# Minibinder variants against the exposed strand of a C39-like domain

A phenylalanine on a surface strand is the most distinctive feature of this site. It offers a binder a greasy aromatic face, while the strand's backbone offers hydrogen bonds. The target was the Peptidase C39-like domain-containing protein from Roseobacter, and the binder was a 72-residue minibinder. Every structure and every outcome reported here was computed by a predictive model; no assay was run.

Target sequence: MSALVRRKQLINHDPENGKFGDCYRTCVAMVMGLDPAEVPHFCDGNPDDVSGTTGLRNWLAPQGLGVFQVIYGADTPFRDVMFSLCHLSPEIPTIITGMGTRGVNHCVVAIGGEVFCDPCNGKPVKKPFTGPAEQNDEAWWWIEVIAKVPTHG

Starting binder sequence: MEIIYENVSDEQREEAKEVVKILLDMLSKALGDRKGYSIVVRIRNDGGILYVAASALNKDGKIIAQVSPNIN

Backbone model:
């Protein structure tokens, strides 16, 4: 089993100056054991790019990898999400997305029911979120696991 | 439990059975000791790709937890 290495994101979110935070690709890099620079920036603000989880799945597919997604409804407190994830997959690192302290969706890596690394600082934090992630007038906790895709046959 | 198929052939229904079992097991673990929910499995074919999700709904029809190997 490869040891996780904490990584700091390369780009802080500052859309007024054309900078789109890269916490997502940085979390992907950590769970895959890669340098953040080796992972495409899936949330770079370019309207011509396939972005977000779809972009990630497209990038992973040629590598024989996929994304399993778990969501929890907005009424679930963060501590209960972490407790449930510890029971679901205590040894597998996960990418958790929620509402960051700066008022935009943000993601961290967690393992064993604890936040392993917040890419904002490259360090563990106790309270990385103010609430669930928001998308399309809905709110939920968004959890992703990267795993090998079974081959048919 | 309710299973909803959208644009899914008989062959694809058979292929989905193993994935559904895996997702239901994962959903059970994600719910832990929670009670008072109903289970809905949705299987949808879009462009030849199967999208499968297993959801736990509260009495108001809101998702309290969901597991999916695909987006949407």
């Amino acid at each position: 089993m490869s040891a996780l290495v904490r990584r700091k994101q390369l780009i802080n979110h500052d859309p007024e100056n054309g900078k789109f935070g890269d916490c997502y690709r940085t979390c992907v890099a950590m769970v895959m054991g890669l340098d953040p620079a080796e992972v495409p920036h899936f949330c770079d603000g370019n309207p011509d790019d396939v972005s977000g989880t779809t972009g990630l799945r497209n990038w992973l597919a040629p590598q024989g990898l996929g994304v399993f997604q778990v969501i929890y409804g907005a009424d679930t407190p963060f501590r209960d999400v972490m407790f449930s994830l510890c029971h679901l997959s205590p040894e597998i690192p996960t990418i958790i997305t929620g509402m960051g302290t700066r008022g935009v969706n943000h993601c961290v890596v967690a393992i064993g029911g604890e936040v392993f690394c917040d890419p904002c600082n490259g360090k563990p934090v106790k309270k990385p979120f103010t609430g669930p992630a928001e998308q399309n007038d809905e709110a939920w906790w968004w959890i992703e696991v990267i795993a090998k895709v079974p081959t048919h046959g | 439990m309710e299973i909803i198929y959208e644009n899914v052939s008989d062959e694809q229904r058979e292929e989905a059975k193993e994935v559904v079992k895996i997702l239901l097991d994962m959903l059970s673990k994600a719910l832990g000791d929670r009670k008072g929910y109903s289970i809905v499995v949705r299987i949808r074919n879009d462009g030849g790709i199967l999208y499968v999700a297993a959801s736990a709904l509260n009495k108001d029809g809101k998702i309290i937890a969901q597991v999916s190997p695909n987006i949407n």

The phenylalanine is F68 of the target, on the strand running from V67 to Y72. A helix carrying F83, S84, H87 and L88 lies on one side of the site, and loop residues V149, P150 and H152 lie on another. In the starting model, the binder met this surface with two elements. Its strand 4, I64 to N70, paired with the target strand through backbone hydrogen bonds from I64, Q66 and S68 to target G73, I71 and Q69. Its helix 1 placed L23 and M26 against target F68, and M26 and K29 against target L88.

Each variant was compared with the best design so far, called the reference. Mutations were carried forward only when the variant was predicted to bind better than that reference.

## 1. A30V/S68F

A30V/S68F — predicted call: worse. The reference stayed as it was. A30, near the end of binder helix 1, had packed against target Y72 and made backbone hydrogen bonds to Y72 and S84. S68, in the middle of binder strand 4, had paired backbone to backbone with target Q69. The variant's interface could not be modelled with confidence, so its new contacts are unknown. Both mutations added bulk where a small residue had sat close to the target, and crowding is a plausible reason. The pair does not show which mutation mattered more.

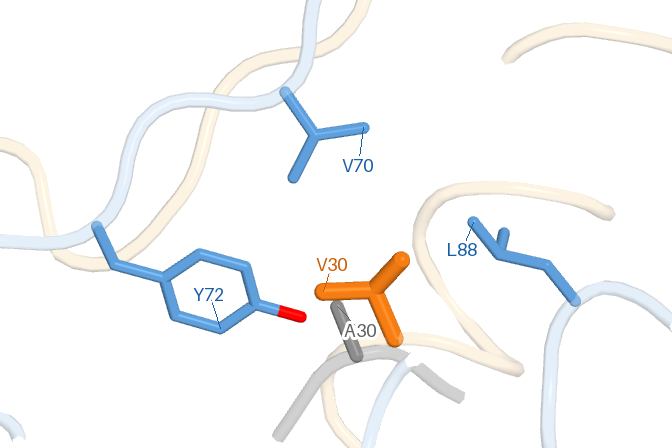
Close-up of A30V with target residues V70, Y72 and L88; the old side chain is gray, the new one orange and the target's residues blue. The close-ups each come from a single predicted structure, whose polar contacts are dashed; the text counts only contacts that most of the models share.

## 2. I64L/I71F

With I64L/I71F introduced into the binder, binding to the target was predicted to improve. The variant became the reference. Both positions lie on binder strand 4. The backbone pairing between residue 64 and target G73 was the same with leucine as with isoleucine. The visible change was at residue 71, where isoleucine had made only marginal contact with target R57 and Q69, while phenylalanine packed against target P150. A larger aromatic side chain probably covered more of this nonpolar loop, although the two mutations were not tested apart.

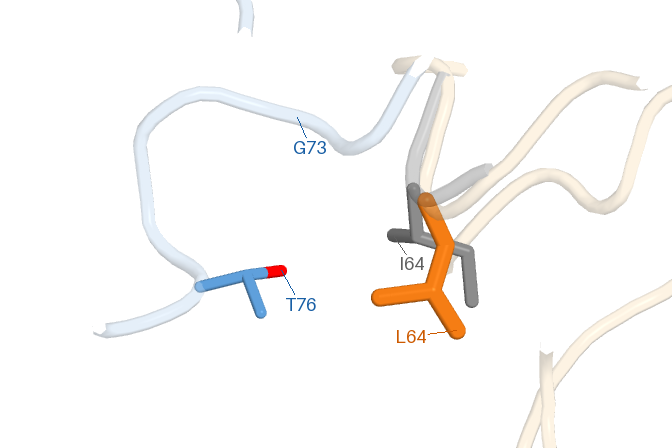
Close-up of I64L with target residues G73 and T76.

## 3. R34Q/L64A

What R34Q/L64A did to predicted binding was weaken it, by a large margin. Neither mutation was kept. R34, in the loop after helix 1, had hydrogen-bonded to target S84, and L64 had held the backbone pairing with target G73. No reliable interface was predicted for the variant, so the fate of either contact is unknown. R34Q removed a positive charge and L64A removed nonpolar bulk. Either loss could have contributed, and the pair cannot apportion the damage.

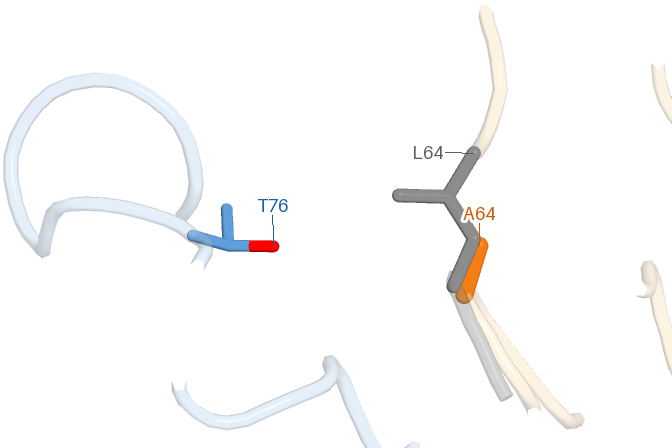
Close-up of L64A with target residue T76.

## 4. N70H

Under N70H, the predicted affinity did not move appreciably. The reference kept N70. This residue sits near the end of binder strand 4, where asparagine had packed against target R57. Histidine kept that contact and added several: packing on target V67 and Q69, a backbone pairing with V67 and a hydrogen bond to Q69. Binder F71 also came to pack on target G66. The contacts do not explain why this larger network brought no predicted gain.

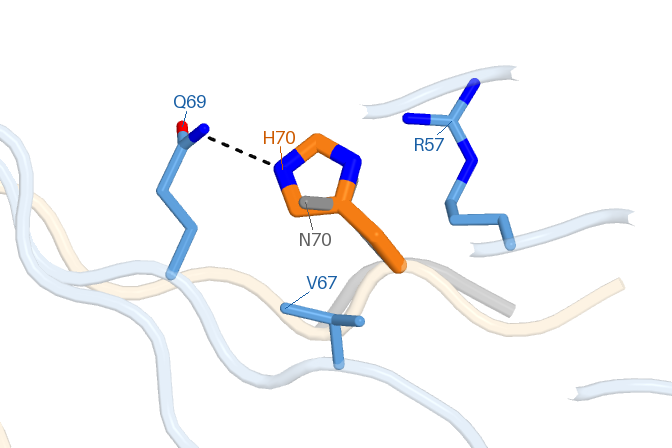
Close-up of N70H with target residues R57, V67 and Q69.

## 5. K29A/A30P

Predicted binding after K29A/A30P was weaker, and the reference was unchanged. The two residues are neighbors on binder helix 1. K29 had packed on target L88, while A30 had packed on target Y72 and made backbone hydrogen bonds to Y72 and S84. The variant's own contacts could not be assigned with confidence. Proline generally fits poorly inside a helix, so A30P may have disturbed this segment. K29A also shortened a side chain that had touched the target, and its share of the loss remains open.

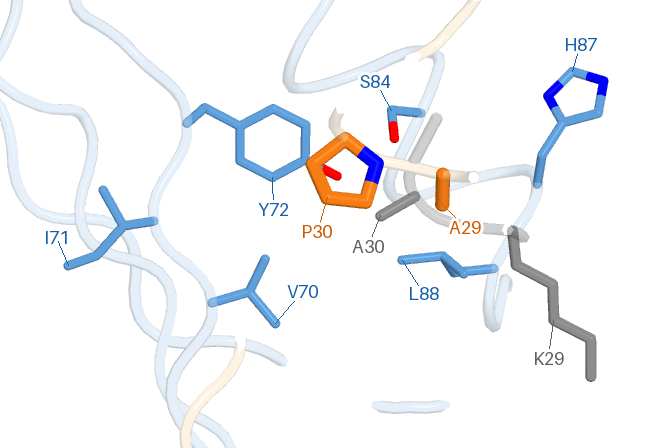
Close-up of A30P and K29A with target residues V70, I71, Y72, S84, H87 and L88.

## 6. A65N/S68L

After A65N/S68L, the binder showed a large predicted loss in affinity relative to the reference. Neither mutation was carried forward. Both residues lie on binder strand 4, where A65 had packed on target Y72 and S68 had paired with the backbone of target Q69. The variant gave no dependable picture of the interface. One mutation put a polar amide against an aromatic ring, and the other put a bulky side chain in place of a small one. Either could plausibly have hurt, and they were not separated.

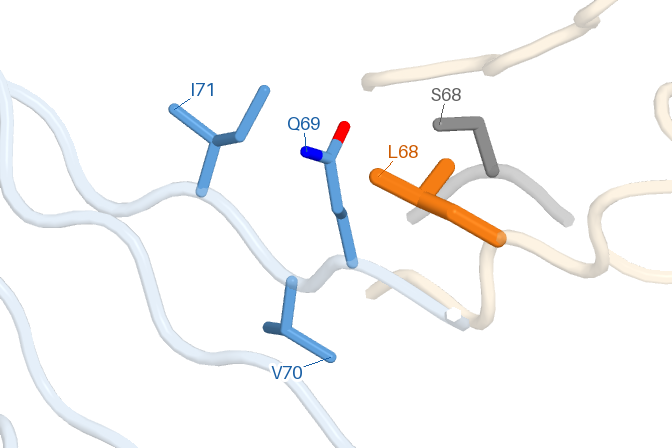
Close-up of S68L with target residues Q69, V70 and I71.

## 7. K29M/A30R

K29M/A30R — predicted call: far worse. The reference was retained. These are again the adjacent helix 1 positions, with K29 previously against target L88 and A30 previously against target Y72 and bonded through its backbone to Y72 and S84. The new contacts could not be modelled reliably. Methionine is nonpolar and would not be an obvious mismatch for L88. Arginine is far larger than alanine and charged, which makes A30R the likelier source of trouble, though only as an inference.

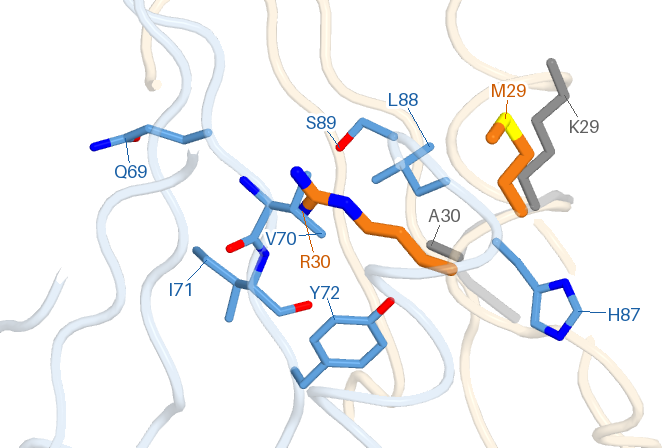
Close-up of A30R and K29M, with the variant laid onto the earlier design's pose and target residues Q69, V70, I71, Y72, H87, L88 and S89 drawn.

## 8. R34Y/N70Y

With R34Y/N70Y introduced into the binder, binding to the target was predicted to weaken. The reference kept R34 and N70. In it, R34 had hydrogen-bonded to target S84 from the loop, and N70 had packed on target R57 from strand 4. The variant's interface was too uncertain to read. Both mutations substituted a large aromatic ring, and R34Y also removed a positive charge. Poor accommodation of the rings is possible, but no single cause can be assigned.

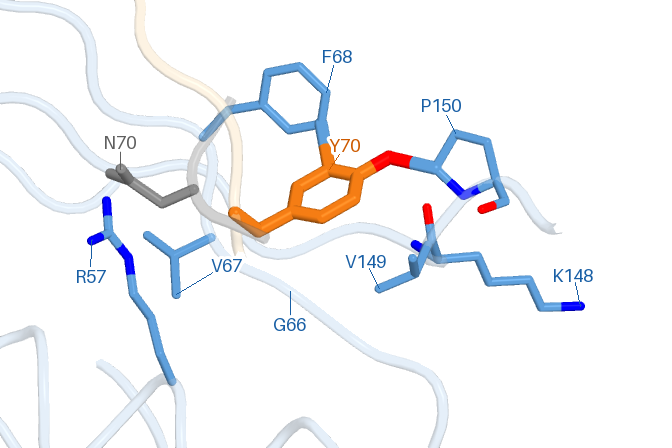
Close-up of N70Y with target residues R57, G66, V67, F68, K148, V149 and P150.

## 9. S68K

What S68K did to predicted binding was weaken it. Serine stayed in the reference. This mutation was tested alone, so the loss belongs to position 68 itself. Serine had paired backbone to backbone with target Q69; whether lysine preserved that pairing could not be modelled with confidence. Lysine is much longer than serine and carries a charge. Together with the losses seen when phenylalanine or leucine was placed here alongside other mutations, the result suggests that large side chains are poorly accommodated at this point.

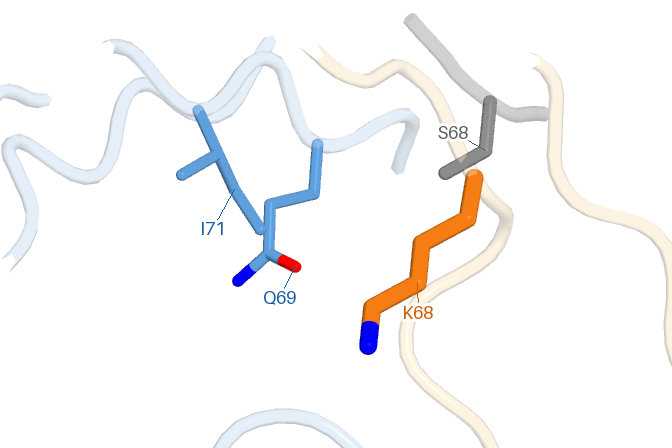
Close-up of S68K with target residues Q69 and I71.

## 10. V67D

Under V67D, the predicted affinity moved sharply downward. V67 was retained. This was also a single mutation, so the effect can be assigned to it. Binder V67, on strand 4, had packed on target V70, one nonpolar side chain against another. The variant yielded no trustworthy contacts. The likely reason is that aspartate brought a negative charge to a nonpolar patch that offers it nothing in return.

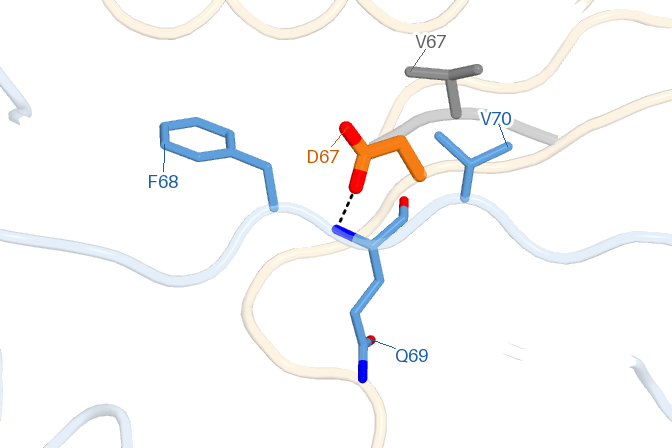
Close-up of V67D with target residues F68, Q69 and V70.

## 11. G32M/A65I

Predicted binding after G32M/A65I was much stronger, and the variant became the reference. G32, in the loop after binder helix 1, had made no steady contact with the target; methionine there packed on target F83 and H87. On strand 4, residue 65 stayed against target Y72, now with the larger isoleucine. The backbone hydrogen bond from binder A30 to Y72 was lost, although the one to S84 remained. Added nonpolar surface at both positions probably outweighed that loss, but the pair does not divide the credit.

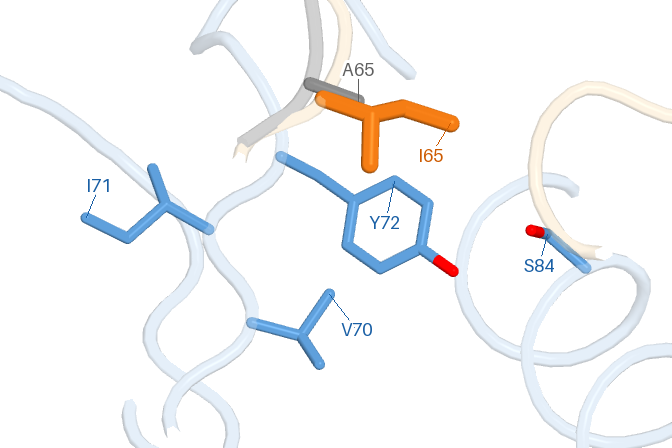
Close-up of A65I with target residues V70, I71, Y72 and S84.

## 12. M32G/I43V

After M32G/I43V, the binder showed a large predicted loss in affinity relative to the reference, which kept M32 and I43. M32G removed the side chain that had packed on target F83 and H87, and glycine made no steady contact. I43, on binder strand 2, did not touch the target before or after its change to valine. Packing between binder I63 and target W140 also disappeared. The result is consistent with M32 being important, since its contacts were the ones removed directly, but an indirect effect of I43V cannot be excluded.

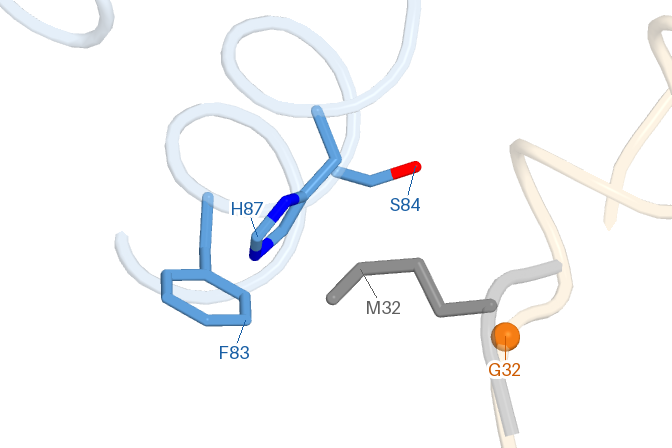
Close-up of M32G with target residues F83, S84 and H87.

## 13. R34N/S68G

R34N/S68G — predicted call: no real difference. The reference was left in place. By this stage R34 made only a marginal contact with target T76, and asparagine made none that was steady. Glycine at position 68 preserved the backbone pairing with target Q69. The modelled pose shifted: binder Q66 gained packing on target I71, while V67, P69 and N70 lost theirs on V70, F68 and R57. Why those losses carried no predicted penalty is not clear from the contacts. At residue 68, at least, a very small side chain appeared compatible with the interface.

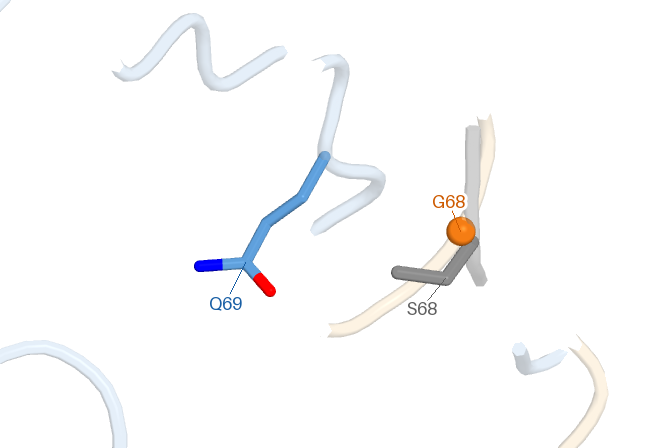
Close-up of S68G with target residue Q69.

## 14. P69V

With P69V introduced into the binder, binding to the target was predicted to improve by a large margin. The variant became the reference. This single mutation near the end of strand 4 kept the packing on target F68. Elsewhere, binder E15 gained packing on target H152, V19 on P150, and N70 a hydrogen bond to R57, while I63 lost its contact with W140. Valine is well suited to strands and proline is not, so a better-formed strand is a reasonable explanation for the gain.

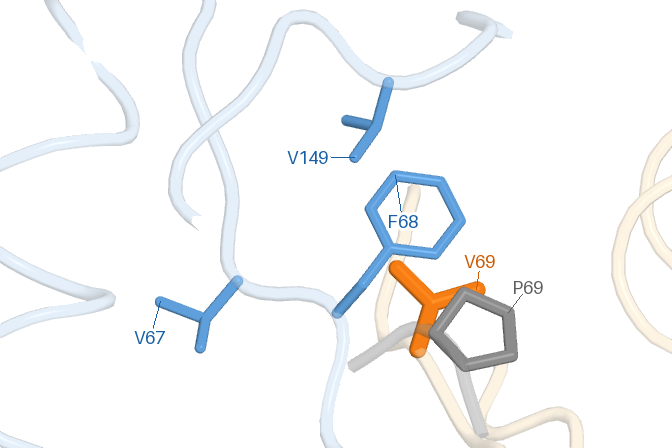
Close-up of P69V with target residues V67, F68 and V149.

## 15. A30R/N72A

What A30R/N72A did to predicted binding was weaken it. Both original residues were retained. A30 had made a backbone hydrogen bond to target S84; arginine lost it and packed on target L88 instead. N72, in the loop at the binder's end, had made a backbone hydrogen bond to target H152, and alanine made no steady contact. Packing by binder E15, V19 and M26 on target H152, P150 and L88 also went. New contacts from R34, I63 and Q66 to T76, W140 and I71 did not compensate. Arginine's size may have displaced the helix, but N72A could also have contributed.

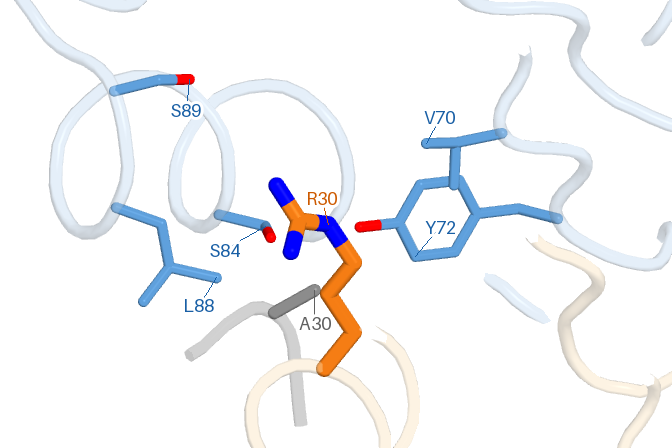
Close-up of A30R with target residues V70, Y72, S84, L88 and S89.

## 16. E15S/L23N

Under E15S/L23N, the predicted affinity stayed about where it was. The reference kept both original residues. On helix 1, E15 had packed on and hydrogen-bonded to target H152; serine kept only the packing. L23 had packed on target F68, where asparagine made little more than a grazing contact. Binder I63 and Q66 both gained packing on target I71, which may have offset these losses. Neither side chain therefore appeared indispensable in this context.

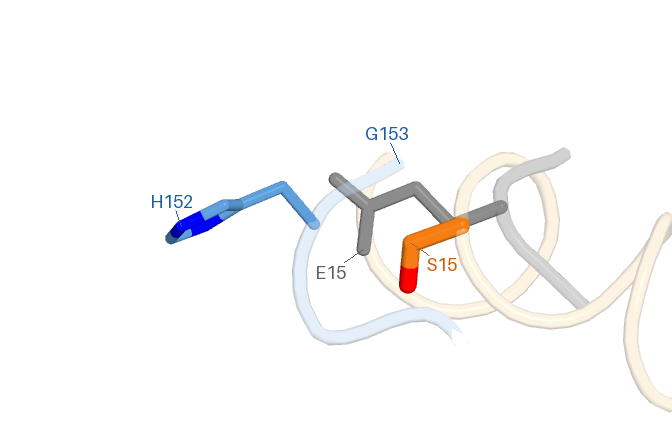
Close-up of E15S with target residues H152 and G153.

## 17. Q66E/N72Q

Predicted binding after Q66E/N72Q was about the same, and the reference did not change. On strand 4, glutamate kept the backbone pairing that glutamine had made with target I71, which may be why the added charge was tolerated. At the end of the chain, N72Q gave up the backbone hydrogen bond to target H152 for slight contact with T151 and H152. Binder N70 also lost its hydrogen bond to R57. None of this produced a clear predicted cost.

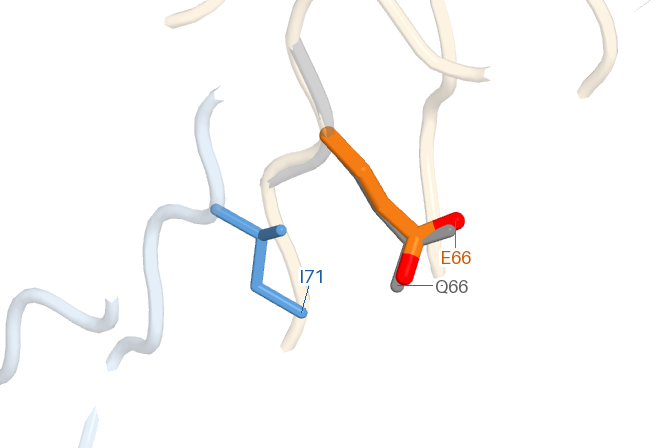
Close-up of Q66E with target residue I71.

## 18. K29L/L64K

After K29L/L64K, the binder showed predicted parity with the reference, which was kept. Leucine at position 29 of helix 1 packed on target L88 just as lysine had. Lysine at position 64 of strand 4 kept the backbone pairing with target G73. With both contacts preserved, the flat result is unsurprising. It suggests that the interface can accept either side chain at each position, though opposing small effects could be hidden in the pair.

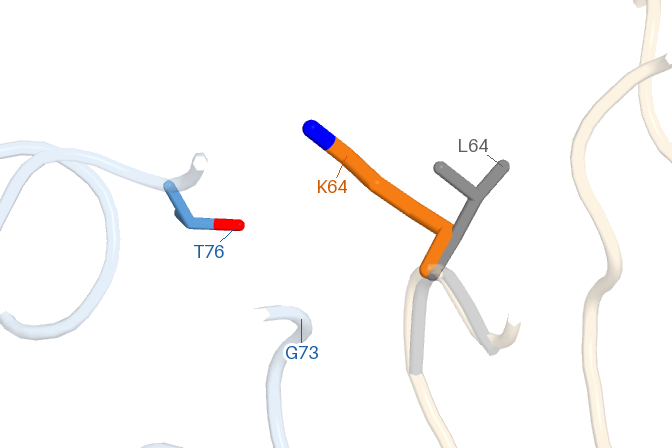
Close-up of L64K with target residues G73 and T76.

## 19. I65E

I65E — predicted call: far worse. Isoleucine stayed. This single mutation on strand 4 replaced a nonpolar side chain with a negatively charged one. Glutamate still packed on target Y72, so touching the ring was not enough. The backbone hydrogen bond between binder N72 and target H152 was also lost. The probable reason is that a charge sits poorly where isoleucine had offered nonpolar surface to an aromatic residue.

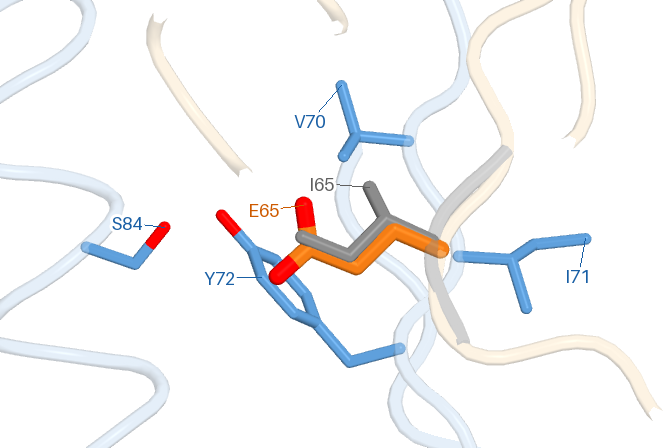
Close-up of I65E with target residues V70, I71, Y72 and S84.

## Final design

The strongest predicted binder was the P69V variant, which carried I64L, I71F, G32M, A65I and P69V together. It was predicted to bind far better than the starting design, with a confidently modelled interface.

Final binder sequence: MEIIYENVSDEQREEAKEVVKILLDMLSKALMDRKGYSIVVRIRNDGGILYVAASALNKDGKILIQVSVNFN

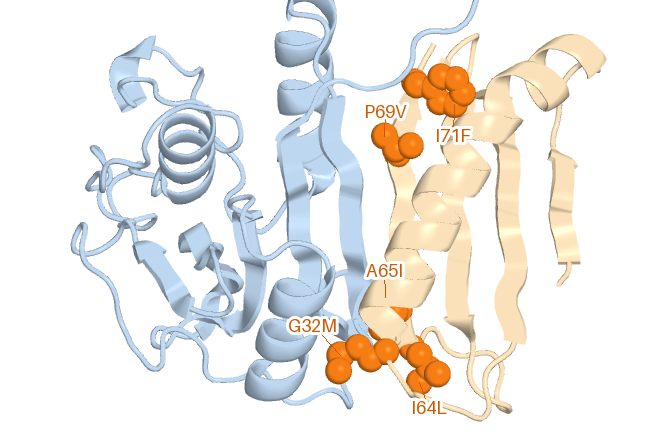
The whole final complex, with the target in pale blue, the binder in pale orange and the side chains that differ from the start shown as orange spheres.

## What this target wants from a binder

The predictions favor a binder strand that pairs with target residues 69 to 73 and presents nonpolar side chains beside it. Position 65 carried much of this: isoleucine against target Y72 was favored, and replacing it with glutamate alone was predicted to be very costly. Position 67 should also stay nonpolar against target V70, since aspartate alone was strongly disfavored. At position 69, valine was clearly preferred to proline. Phenylalanine at 71 accompanied a gain, but its share was never isolated from that of I64L.

Position 68 calls for a small residue. Serine served well and glycine appeared tolerated, whereas lysine alone was predicted to weaken binding, and phenylalanine and leucine appeared only in weaker pairs.

On the helical side, the predictions favor keeping alanine at 30. Valine, proline and arginine all appeared in weaker variants, though always with a second mutation. Methionine at 32, reaching target F83 and H87, is also favored, with the same reservation about paired changes.

Other positions looked more forgiving. Position 70 accepted histidine, and the pairs that altered 15 and 23, 66 and 72, or 29 and 64 caused little predicted change. Position 64 still warrants care, because alanine there appeared in a much weaker pair. Above all, the predictions advise against placing charge at 65 or 67, or bulk at 68, and against judging a mutation by its number of contacts alone.